# Reading an antibody interface with a Bacteroidota DNA-binding protein

The surface this antibody Fv covers is mostly loop, with a few strand residues alongside, and it mixes acidic, basic and hydrophobic side chains. It belongs to a DNA-binding protein from Bacteroidota, of which the sequence here may be a single domain.

Target: MTKETYKATLKHDTGTVTLTVVSLSGKQGAIQQIKTAEGCPECAIADIVQIDKNTIQDEMKAKTIEEAKSLAKGKSLEKQYKAEAIYIIYCNRTKYFYIDTDSLIRLWEQLIGYYENGTYTAEKSQS

Starting Fv: VH: QITLKESGPTLVKPTQTLTLTCTFSGFSLDSHLYHVSWIRQPPGKALEWLALIRFKGPPVNNPSLKSRLTVTKDTSKNQVVLTMTNMDPVDTATYYCARSDNGYALDYWGQGTLVTVSS VL: DIQMTQSPSSLSTSVGDRVTITCRASQGIDFALAWYQQKPGKAPKLLIYEASALQSGVASRFSGSGSGTDFTFTISSLQPEDVATYFCQQDLSKPWTFGQGTKLEIK

Here is the predicted structure of the unmutated complex.
């Protein structure tokens, strides 16, 4: 997974605004964050350039739900996790699933479900 | 209506153990959507996050205080309890409980309770 | 631990003025930044989350921007009821940490 930093310039009626945006899903992810956060159409983004790029360790991530379920199930069977839920979270910015012992999510994430002692429970739809 | 309220002693002597109860309504810790945190604020100083408790799994404590903190819950009573051992005058602060929905930000806070540690 | 440093520590300005407060993280925190308002004797109130998202019920004169390490909170036109202390909080990495606050007053 690559963390990329972008500098974006937005046009308003009375001037311009400059933003720094960090994305895990490339330039399109940065654009989507700006549109969501500012409530603006994409055409309001006059310029967007990458200013930094980093690689992030992805040990707890998966490209497919099947892989994510395999990781979460395995973790839920480990001794230290017997009293815990292992959550599966989808990141809309990166298009990856990841697992976590915490159910807190960002604006661009979706809680899919969790494993507890090898047993899966799906999260109810909220749409 | 979502509300949280802290209750417990307002005066504690050095070395004593503090026990505070957060009673909340309008949500429950019987689902993964909500977390409750404890935060404190010494008079005139910055806020300090102490701990959170969630539906399943152990509470997460601030490492700087981990051996002194115990957080428990009673989901049927909508209560979370903070226990803090070996109180010292530097622990004098307003103590808050606050919730987050399945996001990270603390969107509802209790009114806070001032705890003074003094001989 | 991630340290959050706010600037300025206090600010006195006039009704109708634009107010800008900055918050700097000691390491990158993505968009994991909230802004709170605290009036004397009251609990903090969430204004902005995820760096720039406006909390429901919060006036539109409040806004936030930034990512990574540098964040800005803005009041577009100061109102008398905005007299308070404002502080940022990172929520990327536990322990979650707060800025020291900015006390805002009216001249």
């Amino acid at each position: 997974m690559t963390k990329e930093t972008y500098k974006a310039t937005l046009k308003h009626d009375t001037g311009t605004v400059t933003l720094t945006v960090v994305s895990l899903s490339g330039k399109q992810g940065a654009i989507q964050q700006i549109k969501t956060a500012e409530g603006c159409p994409e055409c309001a983004i006059a310029d967007i350039v990458q200013i930094d790029k980093n690689t992030i360790q992805d040990e707890m991530k998966a490209k497919t739900i099947e892989e994510a379920k395999s990781l979460a199930k395995g973790k839920s069977l480990e001794k230290q996790y017997k009293a815990e839920a292992i959550y599966i979270i989808y990141c809309n910015r990166t298009k990856y699933f990841y697992i976590d012992t915490d159910s807190l999510i960002r604006l661009w994430e979706q809680l899919i479900g969790y494993y507890e002692n090898g047993t899966y429970t799906a999260e109810k739809s909220q749409s | 209506q979502i509300t949280l309220k802290e209750s417990g002693p307002t005066l504690v002597k050095p070395t004593q153990t503090l026990t505070l109860t957060c009673t909340f309504s309008g949500f429950s810790l019987d689902s993964h959507l909500y977390h409750v945190s404890w935060i404190r604020q010494p008079p005139g100083k910055a806020l300090e996050w102490l701990a959170l408790i969630r539906f399943k799994g152990p509470p997460v404590n601030n490492p700087s205080l981990k051996s002194r903190l115990t957080v428990t819950k009673d989901t049927s009573k909508n209560q979370v309890v903070l226990t803090m051992t070996n109180m010292d005058p530097v622990d004098t602060a307003t103590y808050y409980c606050a919730r987050s929905d399945n996001g990270y930000a603390l969107d509802y806070w209790g009114q806070g309770t001032l705890v003074t540690v003094s001989s | 631990d991630i340290q959050m440093t706010q600037s300025p520590s206090s600010l006195s300005t006039s009704v109708g003025d634009r107010v800008t407060i900055t918050c700097r993280a000691s390491q990158g925190i993505d968009f994991a930044l909230a802004w709170y308002q605290q009036k004397p004797g009251k609990a903090p109130k969430l204004l902005i989350y995820e760096a720039s998202a406006l909390q429901s019920g919060v006036a539109s004169r409040f806004s936030g921007s930034g990512s990574g390490t540098d964040f800005t909170f803005t009041i577009s036109s100061l109102q008398p009821e905005d007299v308070a202390t404002y502080f940022c909080q990172q929520d990327l990495s536990k322990p979650w940490t707060f800025g020291q606050g900015t006390k805002l007053e009216i001249k």

All structures and binding effects here come from a model's assessment of the interface, not from measurement. H: and L: mark the binder's heavy and light chains, and unprefixed residues belong to the target. Numbering runs sequentially along each chain rather than following an antibody scheme.

Each design is made from the running best, initially the starting Fv, and compared with it.

## H:p.Arg54Ser/L:p.Asp30Thr/L:p.Lys94Arg

Q: What happens when two charged side chains become small and neutral, and a lysine becomes arginine?

A: Predicted affinity is far lower. In the starting Fv, H:Arg54 forms salt bridges with target Glu84 and Asp102, L:Asp30 with Arg93, and L:Lys94 with Asp102. The variant cannot be placed reliably. Lost charge pairing is a likely cause, though no substitution is tested alone.

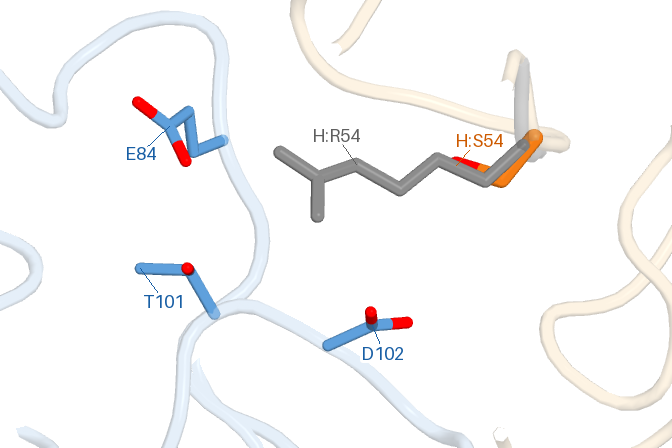
H:p.Arg54Ser laid onto the earlier pose near target Glu84 and Asp102, with the old side chain gray, the new one orange and target residues blue. In every panel, a dashed line is a polar contact in that particular model; a bond that most other predictions lack is treated as absent in the text.

## H:p.Pro58Asn/L:p.Phe31Leu

Q: How do an amide in CDR-H2 and a leucine in CDR-L1 fare?

A: Predicted binding is about the same, so neither is kept. H:Pro58 rests against target Glu84, whereas asparagine hydrogen-bonds to it. Leucine takes over the contact of L:Phe31 with target Trp108, suggesting that an aromatic ring is optional there.

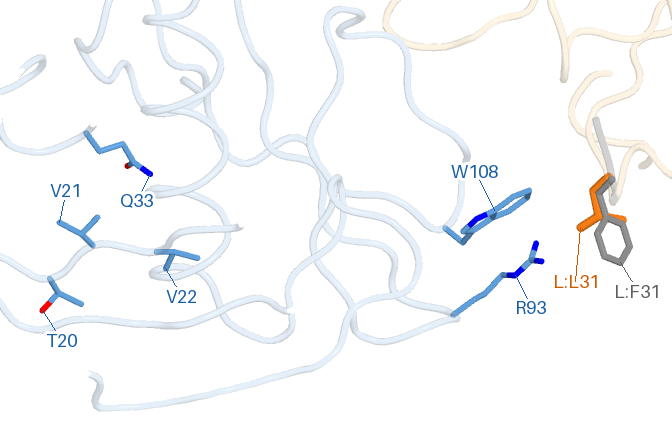
L:p.Phe31Leu with nearby target residues, including Arg93 and Trp108.

## H:p.Tyr104Asp/L:p.Glu50Leu

Q: Suppose CDR-H3 gains an acid while CDR-L2 gives one up?

A: The pair is predicted to weaken binding greatly. H:Tyr104 lies along target Leu104, Ile105 and Arg106 and hydrogen-bonds to the Leu104 backbone, while L:Glu50 pairs with Arg106 and touches Leu107. The new arrangement is uncertain, but aspartate presumably covers less of this loop, and leucine cannot form a salt bridge.

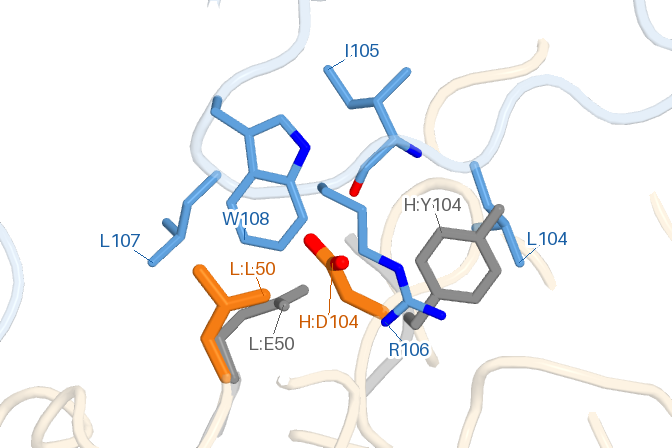
H:p.Tyr104Asp/L:p.Glu50Leu overlaid on the earlier pose, beside target Leu104 through Trp108.

## H:p.His32Thr/H:p.Tyr104Met

Q: What if two heavy-chain rings give way to threonine and methionine?

A: The modelled interaction gets much weaker, with no dependable pose. H:His32 packs against and hydrogen-bonds to target Tyr87 and Tyr114, and has a backbone hydrogen bond with Ser103. Threonine may be too short to reach the tyrosines, and methionine lacks the hydroxyl of H:Tyr104.

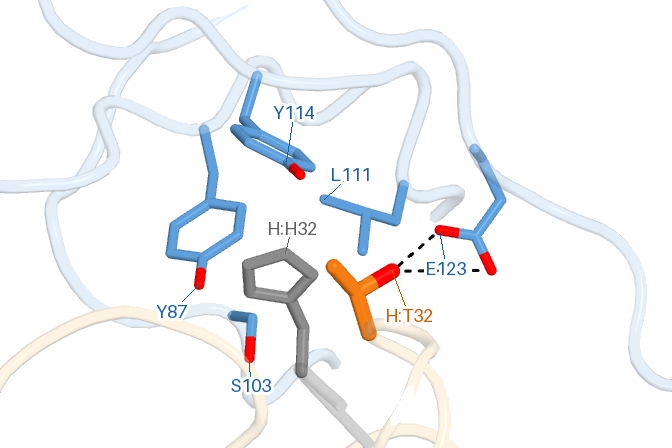
H:p.His32Thr among target Tyr87, Ser103 and Tyr114.

## H:p.Leu33Ile/L:p.Phe31Ile

Q: What comes of placing isoleucine in both CDR1 loops?

A: This is computed to be unfavorable. H:Leu33 only grazes target Glu123 and Gln126, while L:Phe31 sits against Trp108. Since leucine is tolerated at the light-chain position, isoleucine's branching near the backbone may fit poorly. The variant's pose is uncertain, however, and either substitution could be responsible.

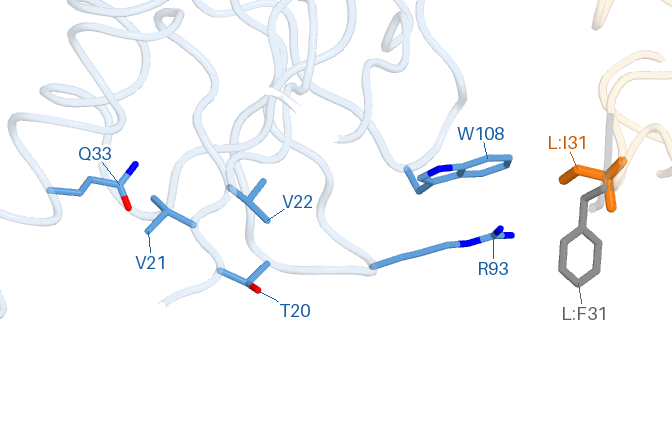
L:p.Phe31Ile with target residues including Arg93 and Trp108.

## H:p.Tyr104Arg/L:p.Phe31Arg

Q: And if arginines replace two aromatic residues?

A: Predicted affinity is essentially unchanged, and the running best stands. H:Arg104 keeps the packing and hydrogen bond with target Leu104 and adds salt bridges to Asp100 and Asp102. L:Arg31 still lies against Trp108.

The arginines also approach like charges, target Arg106 and Arg93 respectively, which may cancel the gains. Nearby, the backbone bond to Ile105 shifts from H:Asn102 to H:Gly103, and L:Trp96 leaves Leu104.

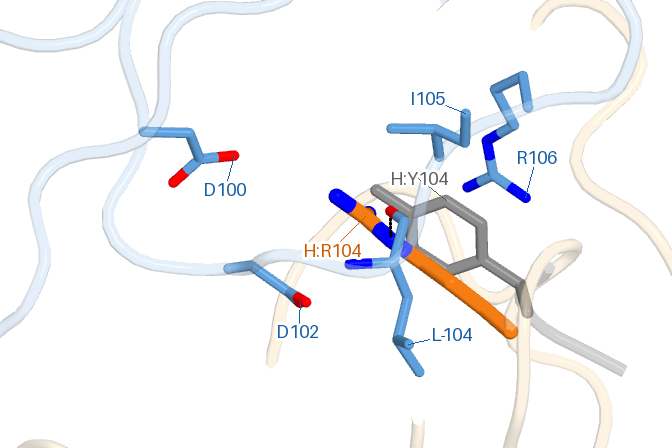
H:p.Tyr104Arg with target Asp100, Asp102, Leu104 and Arg106.

## L:p.Glu50Ser/L:p.Lys94Asn

Q: How does the light chain do with neutral polar residues in place of two charges?

A: Predicted affinity falls sharply, and the model settles on no clear placement. Serine and asparagine cannot reproduce the salt bridges to target Arg106 and Asp102, and may be too small to compensate through packing.

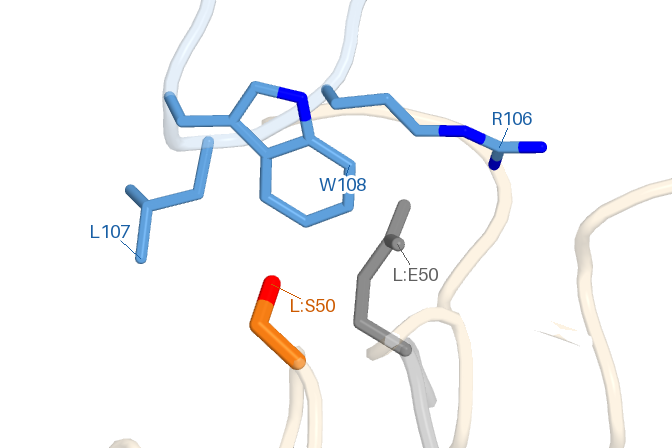
L:p.Glu50Ser beside target Arg106, Leu107 and Trp108.

## H:p.His35Tyr/L:p.Lys94Tyr

Q: What do tyrosines in CDR-H1 and CDR-L3 do?

A: They are predicted to strengthen binding, and this becomes the running best. H:Tyr35 retains histidine's hydrogen bond to target Asp102 and its contact with Leu104, while adding packing against Asp102 and a hydrogen bond to the Ser103 backbone. L:Tyr94 trades lysine's salt bridge with Asp102 for a hydrogen bond and packing.

Elsewhere, H:His32 gains packing against Ser103 and L:Trp96 loses Leu104. Target Asp102 seems to suit partners that both cover it and donate a hydrogen bond, though the credit belongs to the pair.

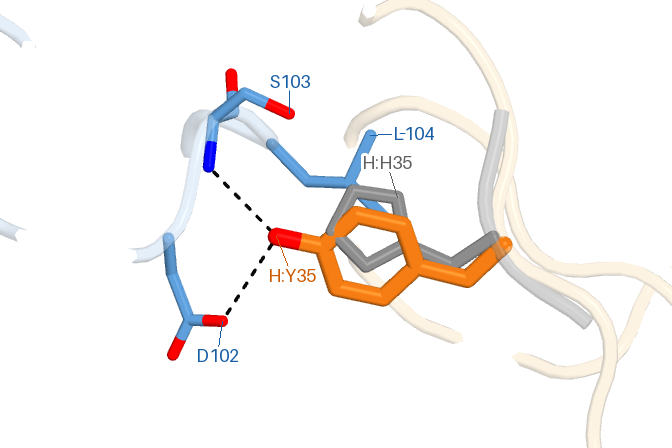
H:p.His35Tyr with target Asp102, Ser103 and Leu104.

## H:p.Gly57Ala/H:p.Asn102Asp

Q: With both tyrosines carried forward, what follows from a methyl group in CDR-H2 and an acid in CDR-H3?

A: The modelled interaction gets stronger, and both substitutions are kept. H:Ala57, like the glycine, only brushes the target. H:Asp102 touches target Ile105 and bonds to its backbone just as asparagine does. The new contact is a backbone hydrogen bond between H:Lys56 and target Ala85. Alanine might steady that neighboring backbone, but its effect is not isolated.

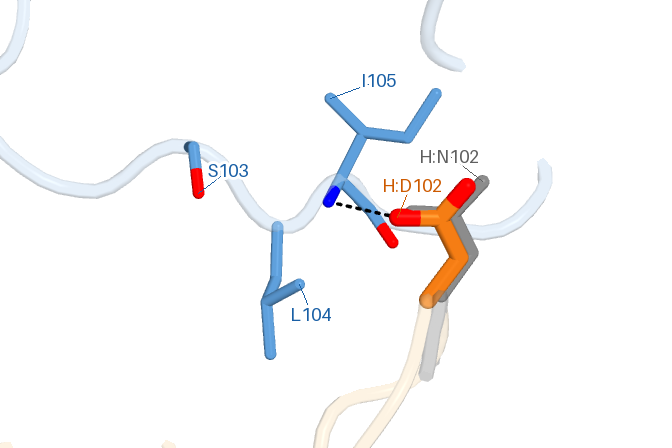
H:p.Asn102Asp near target Ser103, Leu104 and Ile105.

## L:p.Asp30Gln/L:p.Tyr49Phe

Q: What if a CDR-L1 acid becomes an amide and a framework tyrosine sheds its hydroxyl?

A: The combination is computed to be strongly unfavorable, leaving the pose unresolved. In the starting Fv, L:Asp30 pairs with target Arg93 and L:Tyr49 lies against Leu107. Phenylalanine keeps the ring, so the missing charge is a plausible cause, although the hydroxyl may matter too.

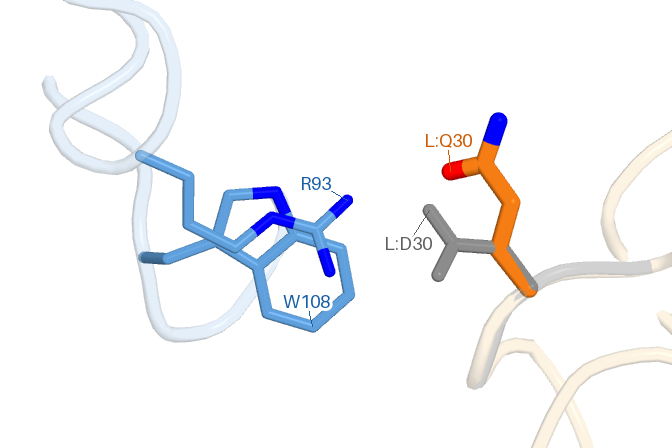
L:p.Asp30Gln superimposed on the earlier pose, with target Arg93 and Trp108.

## L:p.Ala32Trp/L:p.Asp91Gln

Q: How about tryptophan in CDR-L1 with glutamine in CDR-L3?

A: Binding is predicted to be far weaker. L:Asp91 holds target Arg106 through a salt bridge and a backbone hydrogen bond, and L:Ala32 lightly touches the same arginine. Glutamine removes the charge and tryptophan may crowd the site, but no reliable pose confirms this.

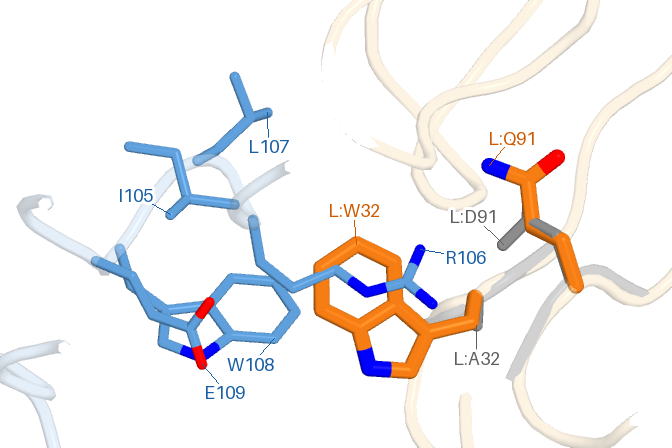
L:p.Ala32Trp/L:p.Asp91Gln laid onto the earlier pose, beside target Ile105 through Glu109.

## H:p.His32Thr/H:p.Asp102Phe/L:p.Glu50Leu

Q: What happens when histidine becomes threonine and two acids turn hydrophobic?

A: The modelled interaction weakens greatly. In the running best, H:His32 contacts target Tyr87, Ser103, Leu111 and Glu123, H:Asp102 meets Ile105, and L:Glu50 pairs with Arg106 and bonds to the Leu107 backbone. The variant has no trustworthy placement. Disturbing several polar contacts together probably outweighs any added hydrophobic surface.

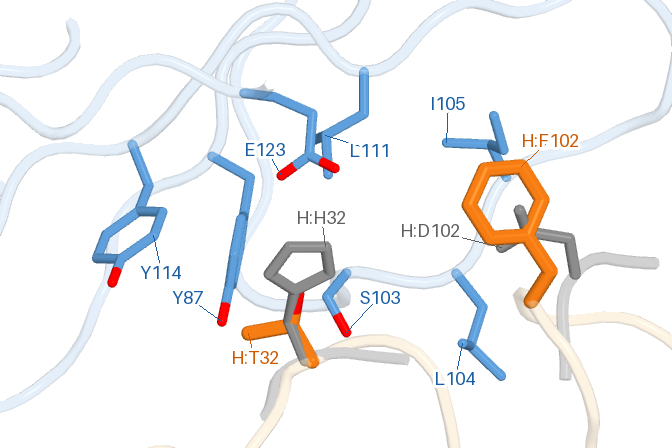
H:p.His32Thr/H:p.Asp102Phe overlaid on the earlier pose, with target Tyr87, Ser103, Ile105 and Glu123.

## H:p.Leu33Arg/H:p.Tyr34Val/L:p.Ser93Asn

Q: What about changing two CDR-H1 neighbors and a CDR-L3 serine?

A: Predicted affinity is higher, and all three substitutions join the running best. Both heavy-chain positions only skim target Leu104 before and after, and the light-chain position has no consistent target contact. H:His32 loses its packing against Ser103. These contacts do not explain the gain.

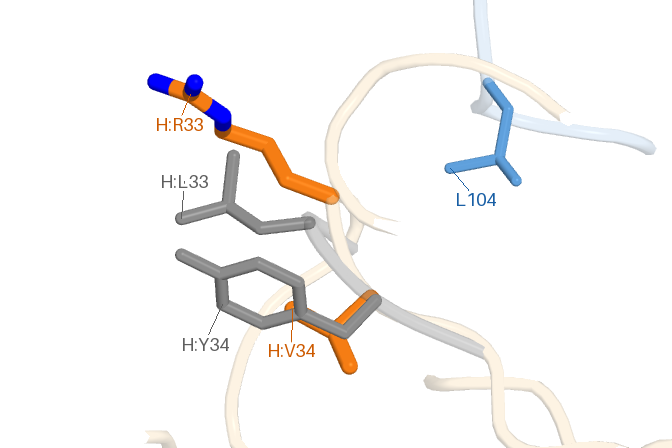
H:p.Leu33Arg/H:p.Tyr34Val near target Leu104.

## H:p.Tyr104Leu/L:p.Phe31Glu

Q: How do leucine and glutamate fare in place of two aromatic residues?

A: They are computed to be highly unfavorable. H:Tyr104 lies against target Leu104 and Arg106, and L:Phe31 against Arg93 and Trp108. The variant adopts a different pose, in which leucine scarcely reaches Arg93 and glutamate finds no lasting partner. Losing both sets of contacts may unseat the binder.

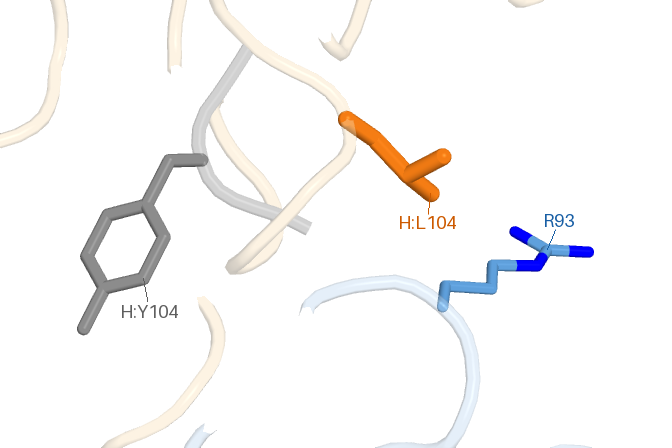
H:p.Tyr104Leu near target Arg93, with the old binder laid onto the new pose.

## The overall best

The best design carries H:p.Leu33Arg/H:p.Tyr34Val/H:p.His35Tyr/H:p.Gly57Ala/H:p.Asn102Asp/L:p.Ser93Asn/L:p.Lys94Tyr. Its predicted binding is far stronger than that of the starting Fv, and its interface is modelled with confidence.

Final Fv: VH: QITLKESGPTLVKPTQTLTLTCTFSGFSLDSHRVYVSWIRQPPGKALEWLALIRFKAPPVNNPSLKSRLTVTKDTSKNQVVLTMTNMDPVDTATYYCARSDDGYALDYWGQGTLVTVSS VL: DIQMTQSPSSLSTSVGDRVTITCRASQGIDFALAWYQQKPGKAPKLLIYEASALQSGVASRFSGSGSGTDFTFTISSLQPEDVATYFCQQDLNYPWTFGQGTKLEIK

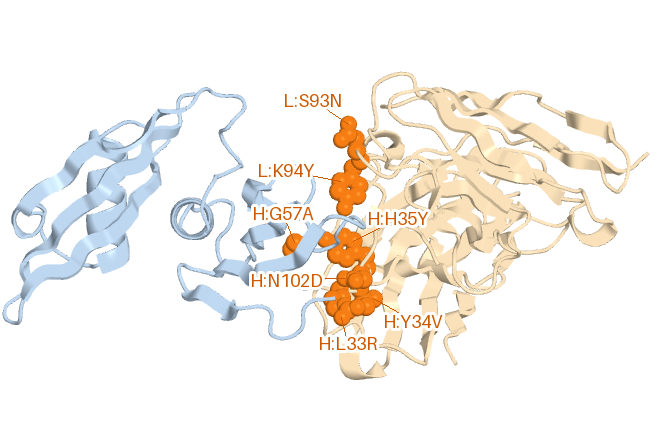
The final complex, with the target pale blue, the binder pale orange and side chains that differ from the start as orange spheres.

## What this target wants

The predictions favor a binder that grips the target loop from Asp102 to Trp108. Target Asp102 is best served by hydrogen-bonding rings, H:Tyr35 and L:Tyr94, together with the positive H:Arg54. Target Arg106 pairs with the acids L:Glu50 and L:Asp91, while H:Asp102 meets Ile105 backbone to backbone.

Packing surrounds these polar contacts. The H:Tyr104 position appears to suit a large hydrogen-bond donor, with arginine tolerated in one combination. L:Phe31 covers target Trp108, as leucine or arginine also can, and L:Tyr49 covers Leu107. On the strands, H:His32 meets Tyr87 and H:Lys56 pairs with Glu116.

The predictions disfavor designs that remove the acids near target Arg106 or Arg93, shorten H:His32 or H:Arg54, enlarge L:Ala32, or put a short or nonpolar side chain at H:Tyr104. Because every design combines substitutions, these preferences at single positions remain inferences.